Antibody Fv variants against a Spirochaetales thioredoxin family protein

The target was a thioredoxin family protein from a Spirochaetales bacterium.

Target sequence: MESSALSEIRTWVDDNQLTLLVFTTPDCGVCNALKPKIEQLAEGHELLQVRYVDMEATPEIAGQYGVFAVPVYILSVQGREAIRFARYFGVHEIEDAVERYSSLLQDN

Starting Fv, numbered sequentially along each chain: VH: EVQLQQSGAELVKPGASVKISCKASGYTFTNYDMNWVKQSRGKSLEWIGYIDPSDGETNYNQRFKGKATLTVDKSSSTAYIQLNSLTSEDSAVYYCARLDYRKDLGMDYWGQGTSVTVSS VL: DIVMTQTTSSLSASLGDRVTISCRASQDIGIGLNWYQQKPDGTVKLLLYYVSRLQSGVPSRFSGSGSGTDYSLTISNLEPEDIATYYCQQLIDIPKTFGGGTKLEIK

Predicted structure:
């Protein structure tokens, strides 16, 4: 039986054209360092919706997405995962991906 | 006790290759990424790349792609860096350092460093 | 690349002094900064992670502060074993660059 929290996340991903799902913990320093930049990114791209998942609070959601560590950033386009950032990445890679997919979605 | 023991100093000719070892002990080798860091004389530290010993996945600083190759031998808990096509700019001390990829709290234990001197 | 600048390359202080080492980032890095200590014999250890958190086994006389682009490492009672070069490292973008180092000497 799927939890209501997981169902809400899946519905949110399906209902929006561009979503960034962020797996984090309260103690994740990189997560906290990147948060203002991700929020600026969302302000600059009207299609982009961002949601944070606290892995300590809801570890079952992390398990369903195959997330083992933090941070992980999952960019979905029209309900389907397009790219995921984990382990070794930089903030510029997230920004470039959002710019690229935002442009593609708006060209229609 | 966590320990990373590196192989000894190398004196090599331009154009040659060198392979440096880093033997790990005191922890589960496959639970930590192994990172490599370069320090040229009188200069700062420069991250080269890492290898995940559990599956051999590597990631490199773009500046070192083609120069460095990272490998592991799980049976001996040993990580390696091979440096190819050596020039005088490759003369440096090379460190291995482990990182817990689950937490990303930094490189908590370092090897003693291996000096590489490329003679012209 | 994010440039990390430690403008003071060398610093002299007396035993027992309070010493502050500065590090500046070329852009806002939040709490994404670590400090490393390199002893004269070349050994390196992690000192502080995420600006202000002490690595296990690091004496409490070490502390870190800062935000945005400006950061500092403070040693609040300089001891002989603190002779070392101190490096900051940013963690938010690749490559995860280091500062140029600050060599601390005791006069």
């Amino acid at each position: 039986m799927e939890s209501s929290a997981l169902s809400e996340i899946r519905t949110w991903v399906d209902d929006n054209q561009l979503t960034l799902l962020v797996f984090t913990t309260p103690d994740c320093g990189v997560c906290n360092a990147l948060k203002p930049k991700i929020e600026q990114l969302a302000e600059g791209h009207e299609l982009l919706q961002v949601r944070y998942v606290d892995m300590e609070a809801t570890p079952e959601i992390a398990g369903q997405y195959g997330v083992f560590a933090v941070p992980v950033y999952i960019l979905s386009v029209q309900g389907r995962e397009a790219i995921r950032f984990a382990r070794y990445f930089g903030v510029h890679e997230i920004e470039d991906a959002v710019e690229r997919y935002s442009s593609l979605l708006q060209d229609n | 006790e966590v320990q990373l023991q590196q192989s000894g100093a190398e004196l090599v000719k331009p154009g040659a290759s060198v392979k440096i070892s880093c033997k790990a002990s005191g922890y589960t080798f496959t639970n930590y990424d192994m990172n490599w860091v370069k320090q040229s004389r009188g200069k700062s530290l420069e991250w080269i790349g890492y290898i995940d010993p559990s599956d051999g996945e590597t990631n490199y600083n773009q500046r070192f792609k083609g120069k460095a190759t990272l490998t592991v031998d799980k049976s001996s808990s040993t990580a390696y860096i091979q440096l190819n096509s050596l020039t005088s700019e490759d003369s440096a001390v090379y460190y291995c350092a482990r990182l817990d990829y689950r937490k990303d709290l930094g490189m908590d234990y370092w090897g003693q460093g291996t000096s590489v001197t490329v003679s012209s | 690349d994010i440039v990390m600048t430690q403008t003071t390359s060398s610093l002299s202080a007396s035993l027992g002094d309070r010493v502050t080492i500065s590090c500046r980032a070329s852009q806002d890095i939040g709490i994404g900064l670590n400090w490393y200590q390199q002893k004269p014999d070349g050994t390196v250890k992690l000192l502080l992670y995420y600006v202000s958190r002490l690595q296990s086994g690091v004496p409490s006389r070490f502390s870190g502060s800062g935000s945005g682009t400006d950061y500092s490492l403070t040693i609040s009672n300089l001891e002989p074993e603190d002779i070392a070069t101190y490096y900051c490292q940013q963690l938010i973008d690749i490559p995860k660059t280091f500062g140029g180092g600050t060599k601390l000497e005791i006069k």

All structures and binding outcomes here were computed, and none was checked by experiment.

The first variant combined VH Tyr101Phe, VL Arg53His and VL Ile94His. VH Tyr101 had rested against target Arg87, VL Arg53 had grazed target Asp27, and VL Ile94 had covered target Tyr88, Phe89, Gly90 and His92. With these changes, the complex was predicted to be far less stable than that of the parent, the best design so far. No reliable pose emerged, and no single change could be blamed.

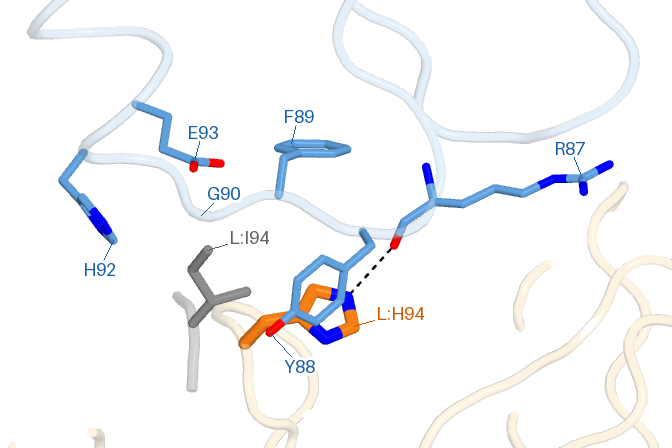
VL Ile94His near target Tyr88 to His92, with the old side chain gray, the new one orange and target residues blue. In every panel, a dashed line is a polar contact in that particular model; the text follows the consensus of the predictions, so the two can differ.

VL Ile31Leu and VL Gly32Asp altered CDR-L1, where Ile31 had met target Gly29, Asn32 and Ala33, and Gly32 had brushed that same alanine. The resulting Fv was modelled as a much looser binder, with no dependable pose. An aspartate may have been hard to fit where glycine lay so near the target helix.

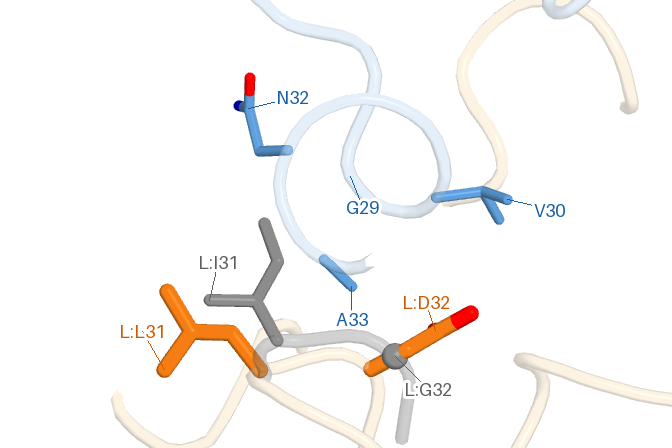
VL Ile31Leu and Gly32Asp beside target Gly29, Val30, Asn32 and Ala33.

VH Tyr101Asp replaced the CDR-H3 ring lying against target Arg87. The change sharply decreased predicted affinity and left the pose uncertain. Although aspartate can pair with arginine, this position seemed to need a broad aromatic surface more than a charge.

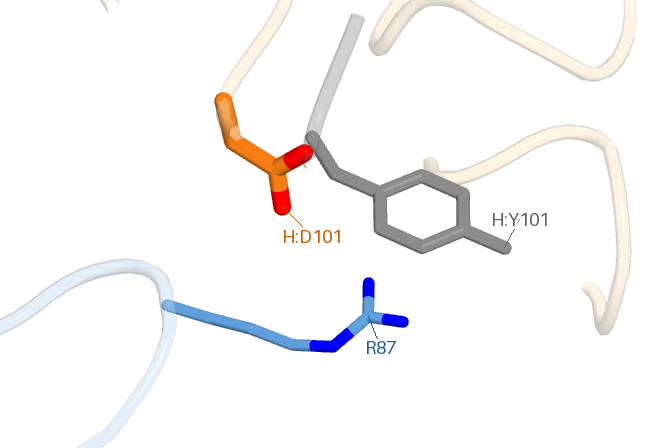
VH Tyr101Asp with target Arg87.

VH Asp33Gln and VH Asp52Glu changed two aspartates that each formed a salt bridge with target Arg87. Given both, the complex was expected to be much less stable, and it could not be modelled with confidence. Removing one charge and extending the reach of the other probably disrupted the arginine's acidic site.

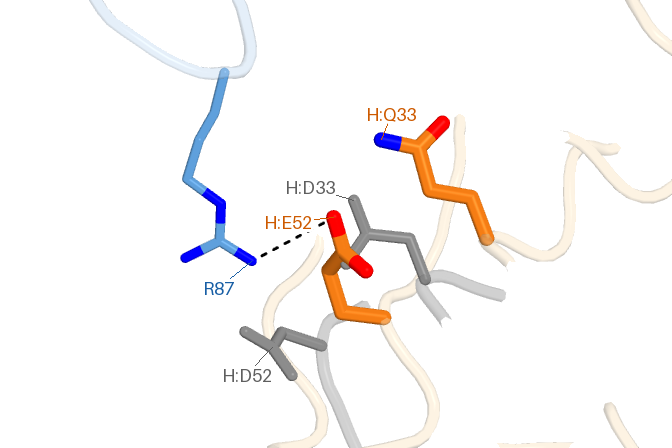
VH Asp33Gln and Asp52Glu around target Arg87.

VL Arg53Ile was paired with VL Ile92Met. Arg53 had only skimmed target Asp27, whereas Ile92 had contacted target Leu34 and Lys37 and shared a backbone hydrogen bond with target Val91. This variant was predicted to bind more loosely than the parent. No trustworthy pose was found, but losing either the positive charge or the branched side chain could have contributed.

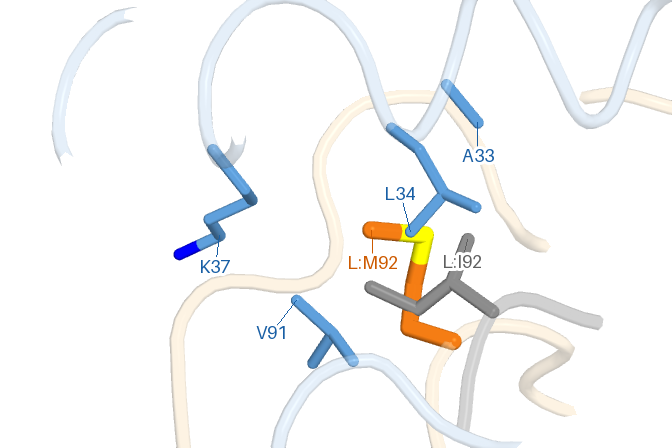
VL Ile92Met among target Ala33, Leu34, Lys37 and Val91.

VL Asp93Thr affected a CDR-L3 residue that lay against target Gly90, Val91 and His92, hydrogen bonding to the backbone of the latter two and to the histidine side chain. The change greatly lowered computed affinity, leaving no convincing pose. A carboxylate suits the exposed backbone amides at the start of a helix, and neutral threonine was probably a poor substitute.

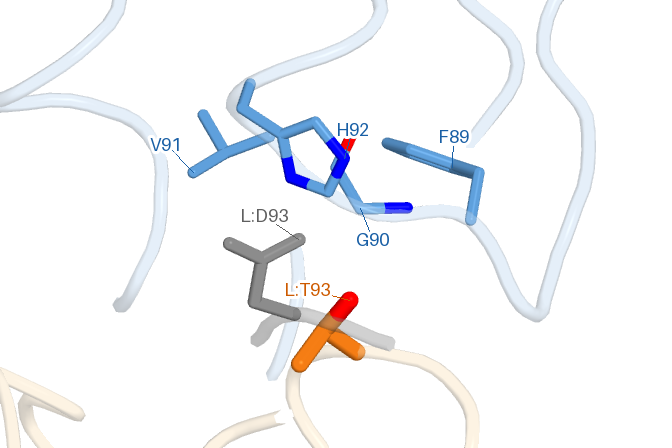
VL Asp93Thr beside target Phe89 to His92.

VH Tyr101Trp, VH Arg102Tyr and VL Tyr50Gly came together. The old residues had, respectively, leaned on target Arg87, grazed target Ala69 and Val70, and covered target Gly29 and Val30. With all three, the complex was predicted to be far less stable, and its pose was unresolved. Crowding in CDR-H3 and loss of the VL ring were both plausible causes.

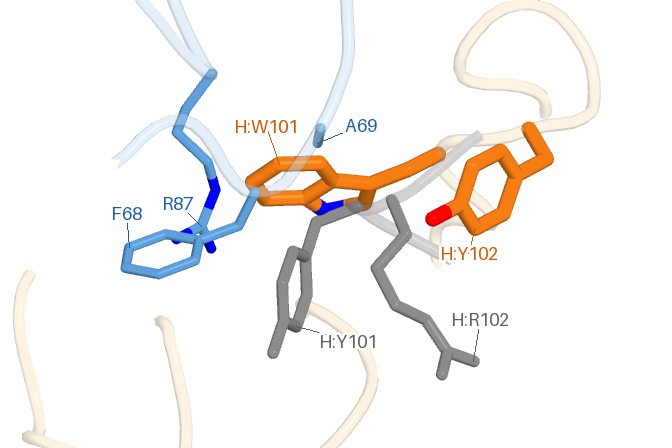
VH Tyr101Trp and Arg102Tyr, laid onto the parent's pose, with target Phe68, Ala69 and Arg87.

VH Tyr101Phe was then tested alone, removing the hydroxyl from the ring next to target Arg87. The result was modelled as about as tight a binder as the parent, which was retained. Phenylalanine kept the contact, suggesting that the hydroxyl was dispensable and that the first variant had suffered from its VL changes.

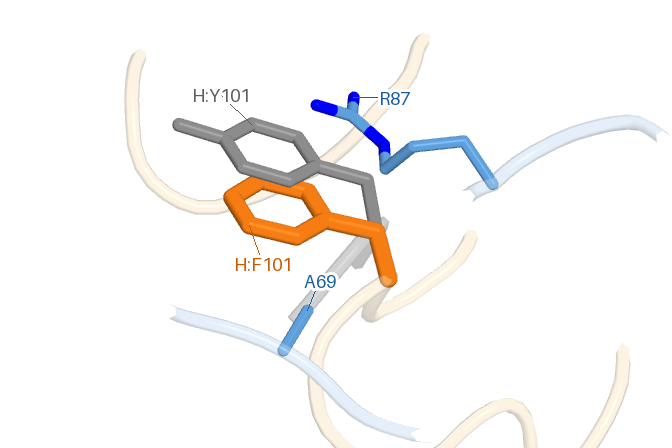
VH Tyr101Phe with target Ala69 and Arg87.

VL Ile94Val shortened the side chain spanning target Tyr88, Phe89, Gly90 and His92. The change left predicted affinity essentially unaltered and was not kept. Valine still reached the first three, so the histidine contact apparently mattered little.

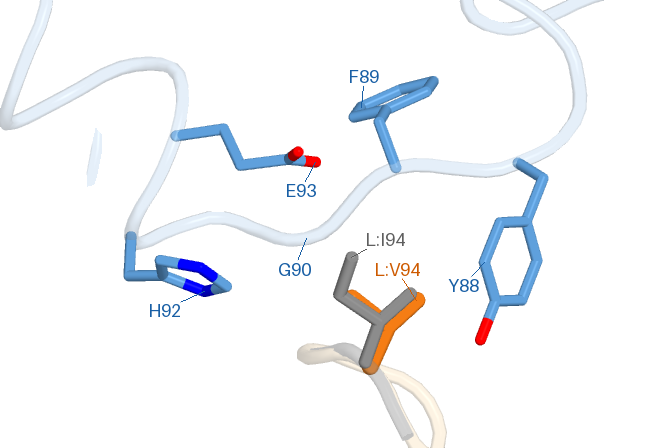
VL Ile94Val beside target Tyr88, Phe89, Gly90 and His92.

VH Tyr50Phe and VH Asn59Tyr changed two CDR-H2 residues that had each touched target Tyr88. With this pair, the complex was predicted to be more stable, and the variant became the parent. Both new rings contacted target Arg87 as well as Tyr88, probably enclosing that loop more fully.

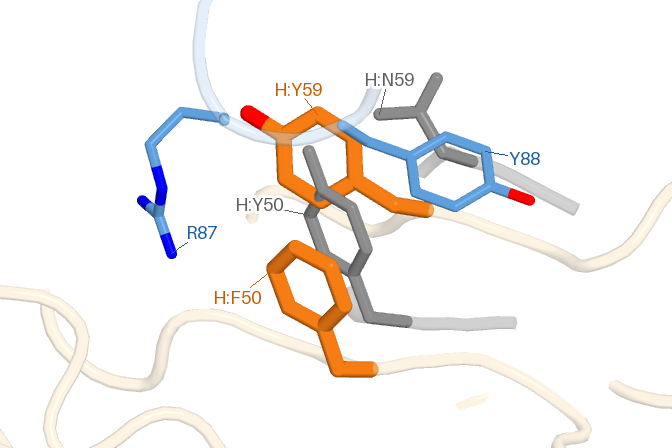
VH Tyr50Phe and Asn59Tyr with target Arg87 and Tyr88.

VH Tyr101Trp was next combined with VL Ile94Arg and VL Pro95Val. Tyr101 had adjoined target Arg87, Ile94 had lain along target Tyr88 to Gly90, and Pro95 had just reached target Tyr88. This Fv was modelled as a far looser binder, without a credible pose. A bulkier ring, a charge at a nonpolar contact or a more flexible CDR-L3 could each have been responsible.

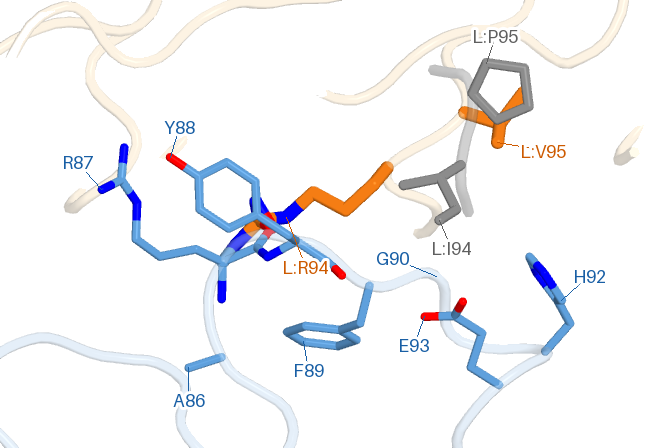
VL Ile94Arg and Pro95Val beside target Ala86 to Gly90, His92 and Glu93.

VL Asp93Arg reversed the charge of the residue hydrogen bonded to target Val91 and His92. The change strongly decreased predicted affinity, and no pose was well supported. Arginine's side chain cannot accept those backbone hydrogen bonds, and together with the threonine result this pointed to a need for a short, acidic acceptor.

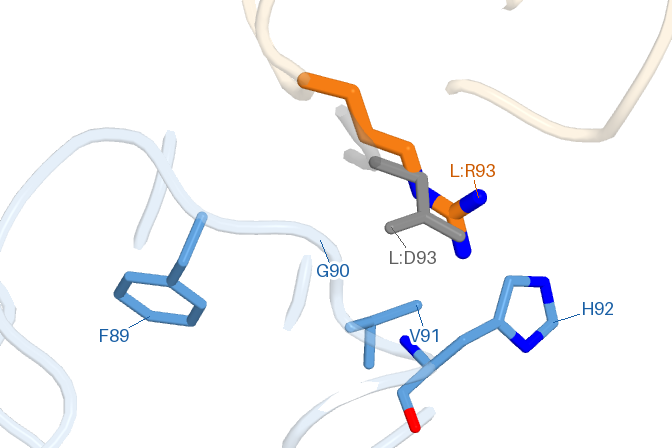
VL Asp93Arg beside target Phe89 to His92.

VL Ile31Ser and VL Ile94Leu replaced isoleucines that had contacted target Asn32 and Ala33, and target Tyr88 to Gly90, respectively. With both, the complex was expected to be less stable. Serine made only glancing contact, and leucine missed target Gly90. VH Tyr60 gained a backbone hydrogen bond to target Tyr88, but VH Phe50 lost that tyrosine, VH Tyr59 lost target Arg87, and VL Asp93 lost its bond to the target His92 backbone. The fit along the target loop appeared to have slipped.

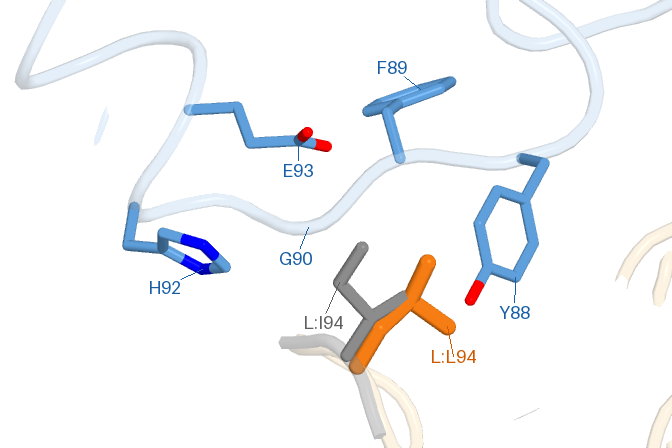
VL Ile94Leu beside target Tyr88, Phe89, Gly90 and His92.

VH Phe50Tyr restored the hydroxyl to a ring touching target Arg87 and Tyr88. The resulting Fv was predicted to bind more loosely than the parent. Both this ring and VH Tyr59 lost contact with the arginine, suggesting that the hydroxyl had hindered their close approach.

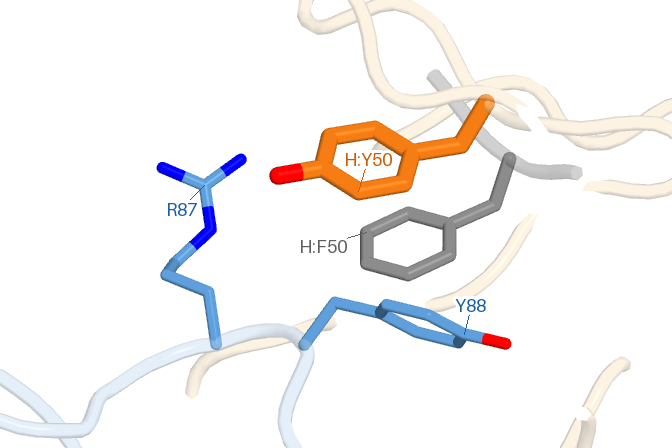
VH Phe50Tyr with target Arg87 and Tyr88.

VH Asp104Ser, VL Gly30Thr and VL Ile31Asp were introduced together. Asp104 had sat against target Val30, Gly30 had made no lasting contact, and Ile31 had met target Asn32 and Ala33. The changes increased predicted affinity, giving a new parent. VH Ser104 now touched target Val70 and hydrogen bonded to its backbone, to which the VH Tyr101 backbone also bonded. VL Thr30 bonded to the target Ala33 backbone and contacted target Pro36 and Lys37. VL Asp31 hardly reached the target, while VL Tyr50 settled against target Asn32 and Ala33. These gains presumably outweighed lost hydrogen bonds to the backbone of target Val30 and His92, though no change could be credited alone.

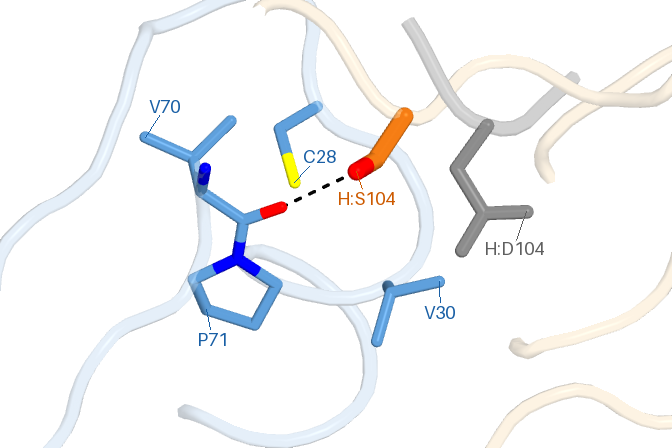
VH Asp104Ser among target Cys28, Val30, Val70 and Pro71.

VH Arg102Gly accompanied VL Thr30Glu and VL Gly32Ile. Arg102 had lightly touched target Thr25 and Phe68 to Val70, Thr30 had engaged target Ala33, Pro36 and Lys37, and Gly32 had grazed target Ala33. With these changes, the complex was predicted to be much less stable and lacked a reliable pose. Loss of the threonine hydroxyl or added bulk at VL position 32 may have unseated CDR-L1.

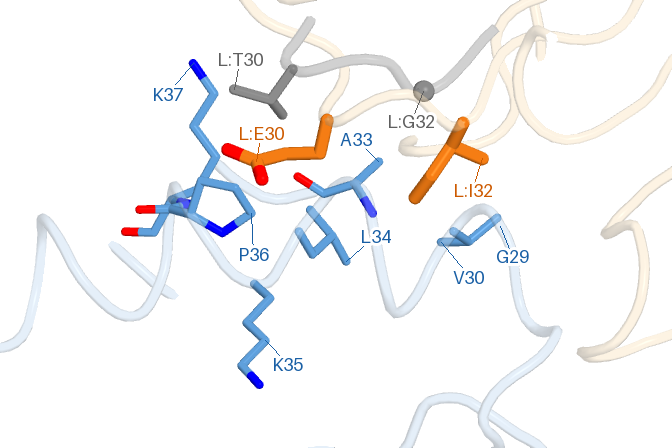
VL Thr30Glu and Gly32Ile, laid onto the parent's pose, beside target Gly29, Val30 and Ala33 to Lys37.

VH Phe50Arg exchanged the ring contacting target Arg87 and Tyr88 for a positive side chain. This variant was modelled as a far looser binder. The new arginine lay near target Arg87, and repulsion probably drove the accompanying shift in pose. New contacts formed with target Val30, but VH Tyr59 lost target Arg87 and VH Tyr101 lost its bond to target Val70.

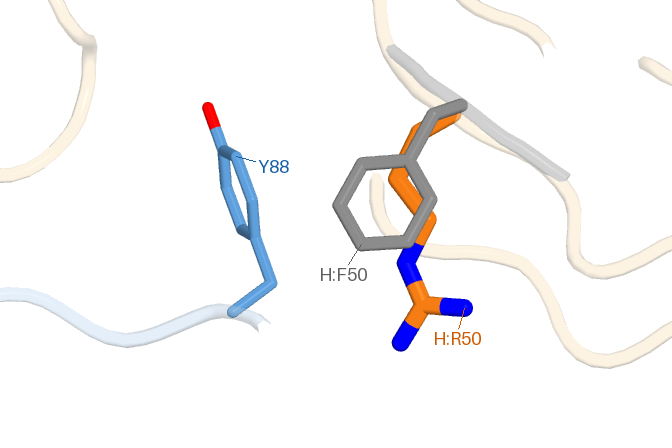
VH Phe50Arg near target Tyr88, with the parent laid onto the new pose.

VH Tyr101Phe was tried again in the current parent, where the tyrosine contacted target Phe68, Ala69 and Arg87 and shared a backbone hydrogen bond with target Val70. The change increased predicted affinity and was kept. Phenylalanine preserved all these contacts, while VL Tyr49 and VL Arg53 gained hydrogen bonds to target Asp27 and the target Pro26 backbone, respectively. The ring's more nonpolar surroundings may now have favored phenylalanine, although its own contacts did not explain the gain.

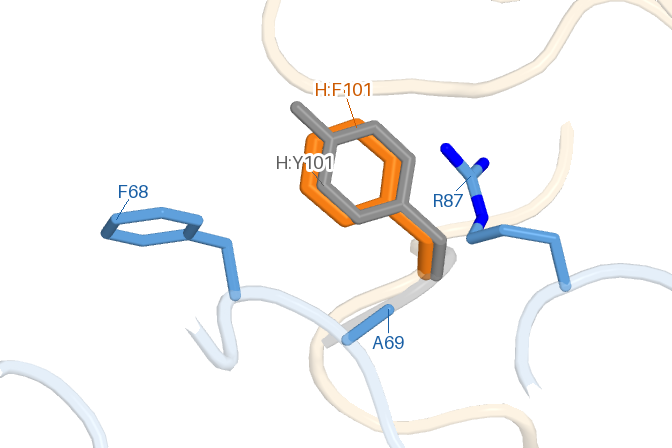
VH Tyr101Phe with target Phe68, Ala69 and Arg87.

This variant was the best overall, predicted to bind far better than the starting Fv through a confidently modelled interface. It carried VH Tyr50Phe, Asn59Tyr, Tyr101Phe and Asp104Ser, together with VL Gly30Thr and Ile31Asp.

Final Fv: VH: EVQLQQSGAELVKPGASVKISCKASGYTFTNYDMNWVKQSRGKSLEWIGFIDPSDGETYYNQRFKGKATLTVDKSSSTAYIQLNSLTSEDSAVYYCARLDFRKSLGMDYWGQGTSVTVSS VL: DIVMTQTTSSLSASLGDRVTISCRASQDITDGLNWYQQKPDGTVKLLLYYVSRLQSGVPSRFSGSGSGTDYSLTISNLEPEDIATYYCQQLIDIPKTFGGGTKLEIK

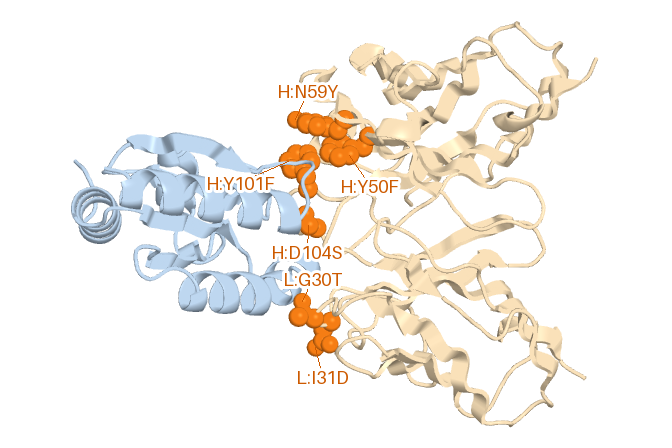
The final complex, with the target pale blue, the binder pale orange and side chains that differ from the start as orange spheres.

The predictions favored surrounding target Arg87 and Tyr88 with aspartates at VH 33 and 52 and aromatic rings at VH 50, 59 and 101, preferably phenylalanine at 50 and 101. At target Val91 and His92 they favored aspartate at VL 93, flanked by isoleucine at VL 92 and isoleucine or valine at VL 94. Small hydroxyl side chains at VH 104 and VL 30 appeared to suit the backbone of target Val70 and Ala33. The modelled results argued against a charge at VH 101, a hydroxyl or positive charge at VH 50, and replacement of VL Asp93. Tryptophan at VH 101 and side chains at VL 32 also looked unfavorable, though these were tested only alongside other changes.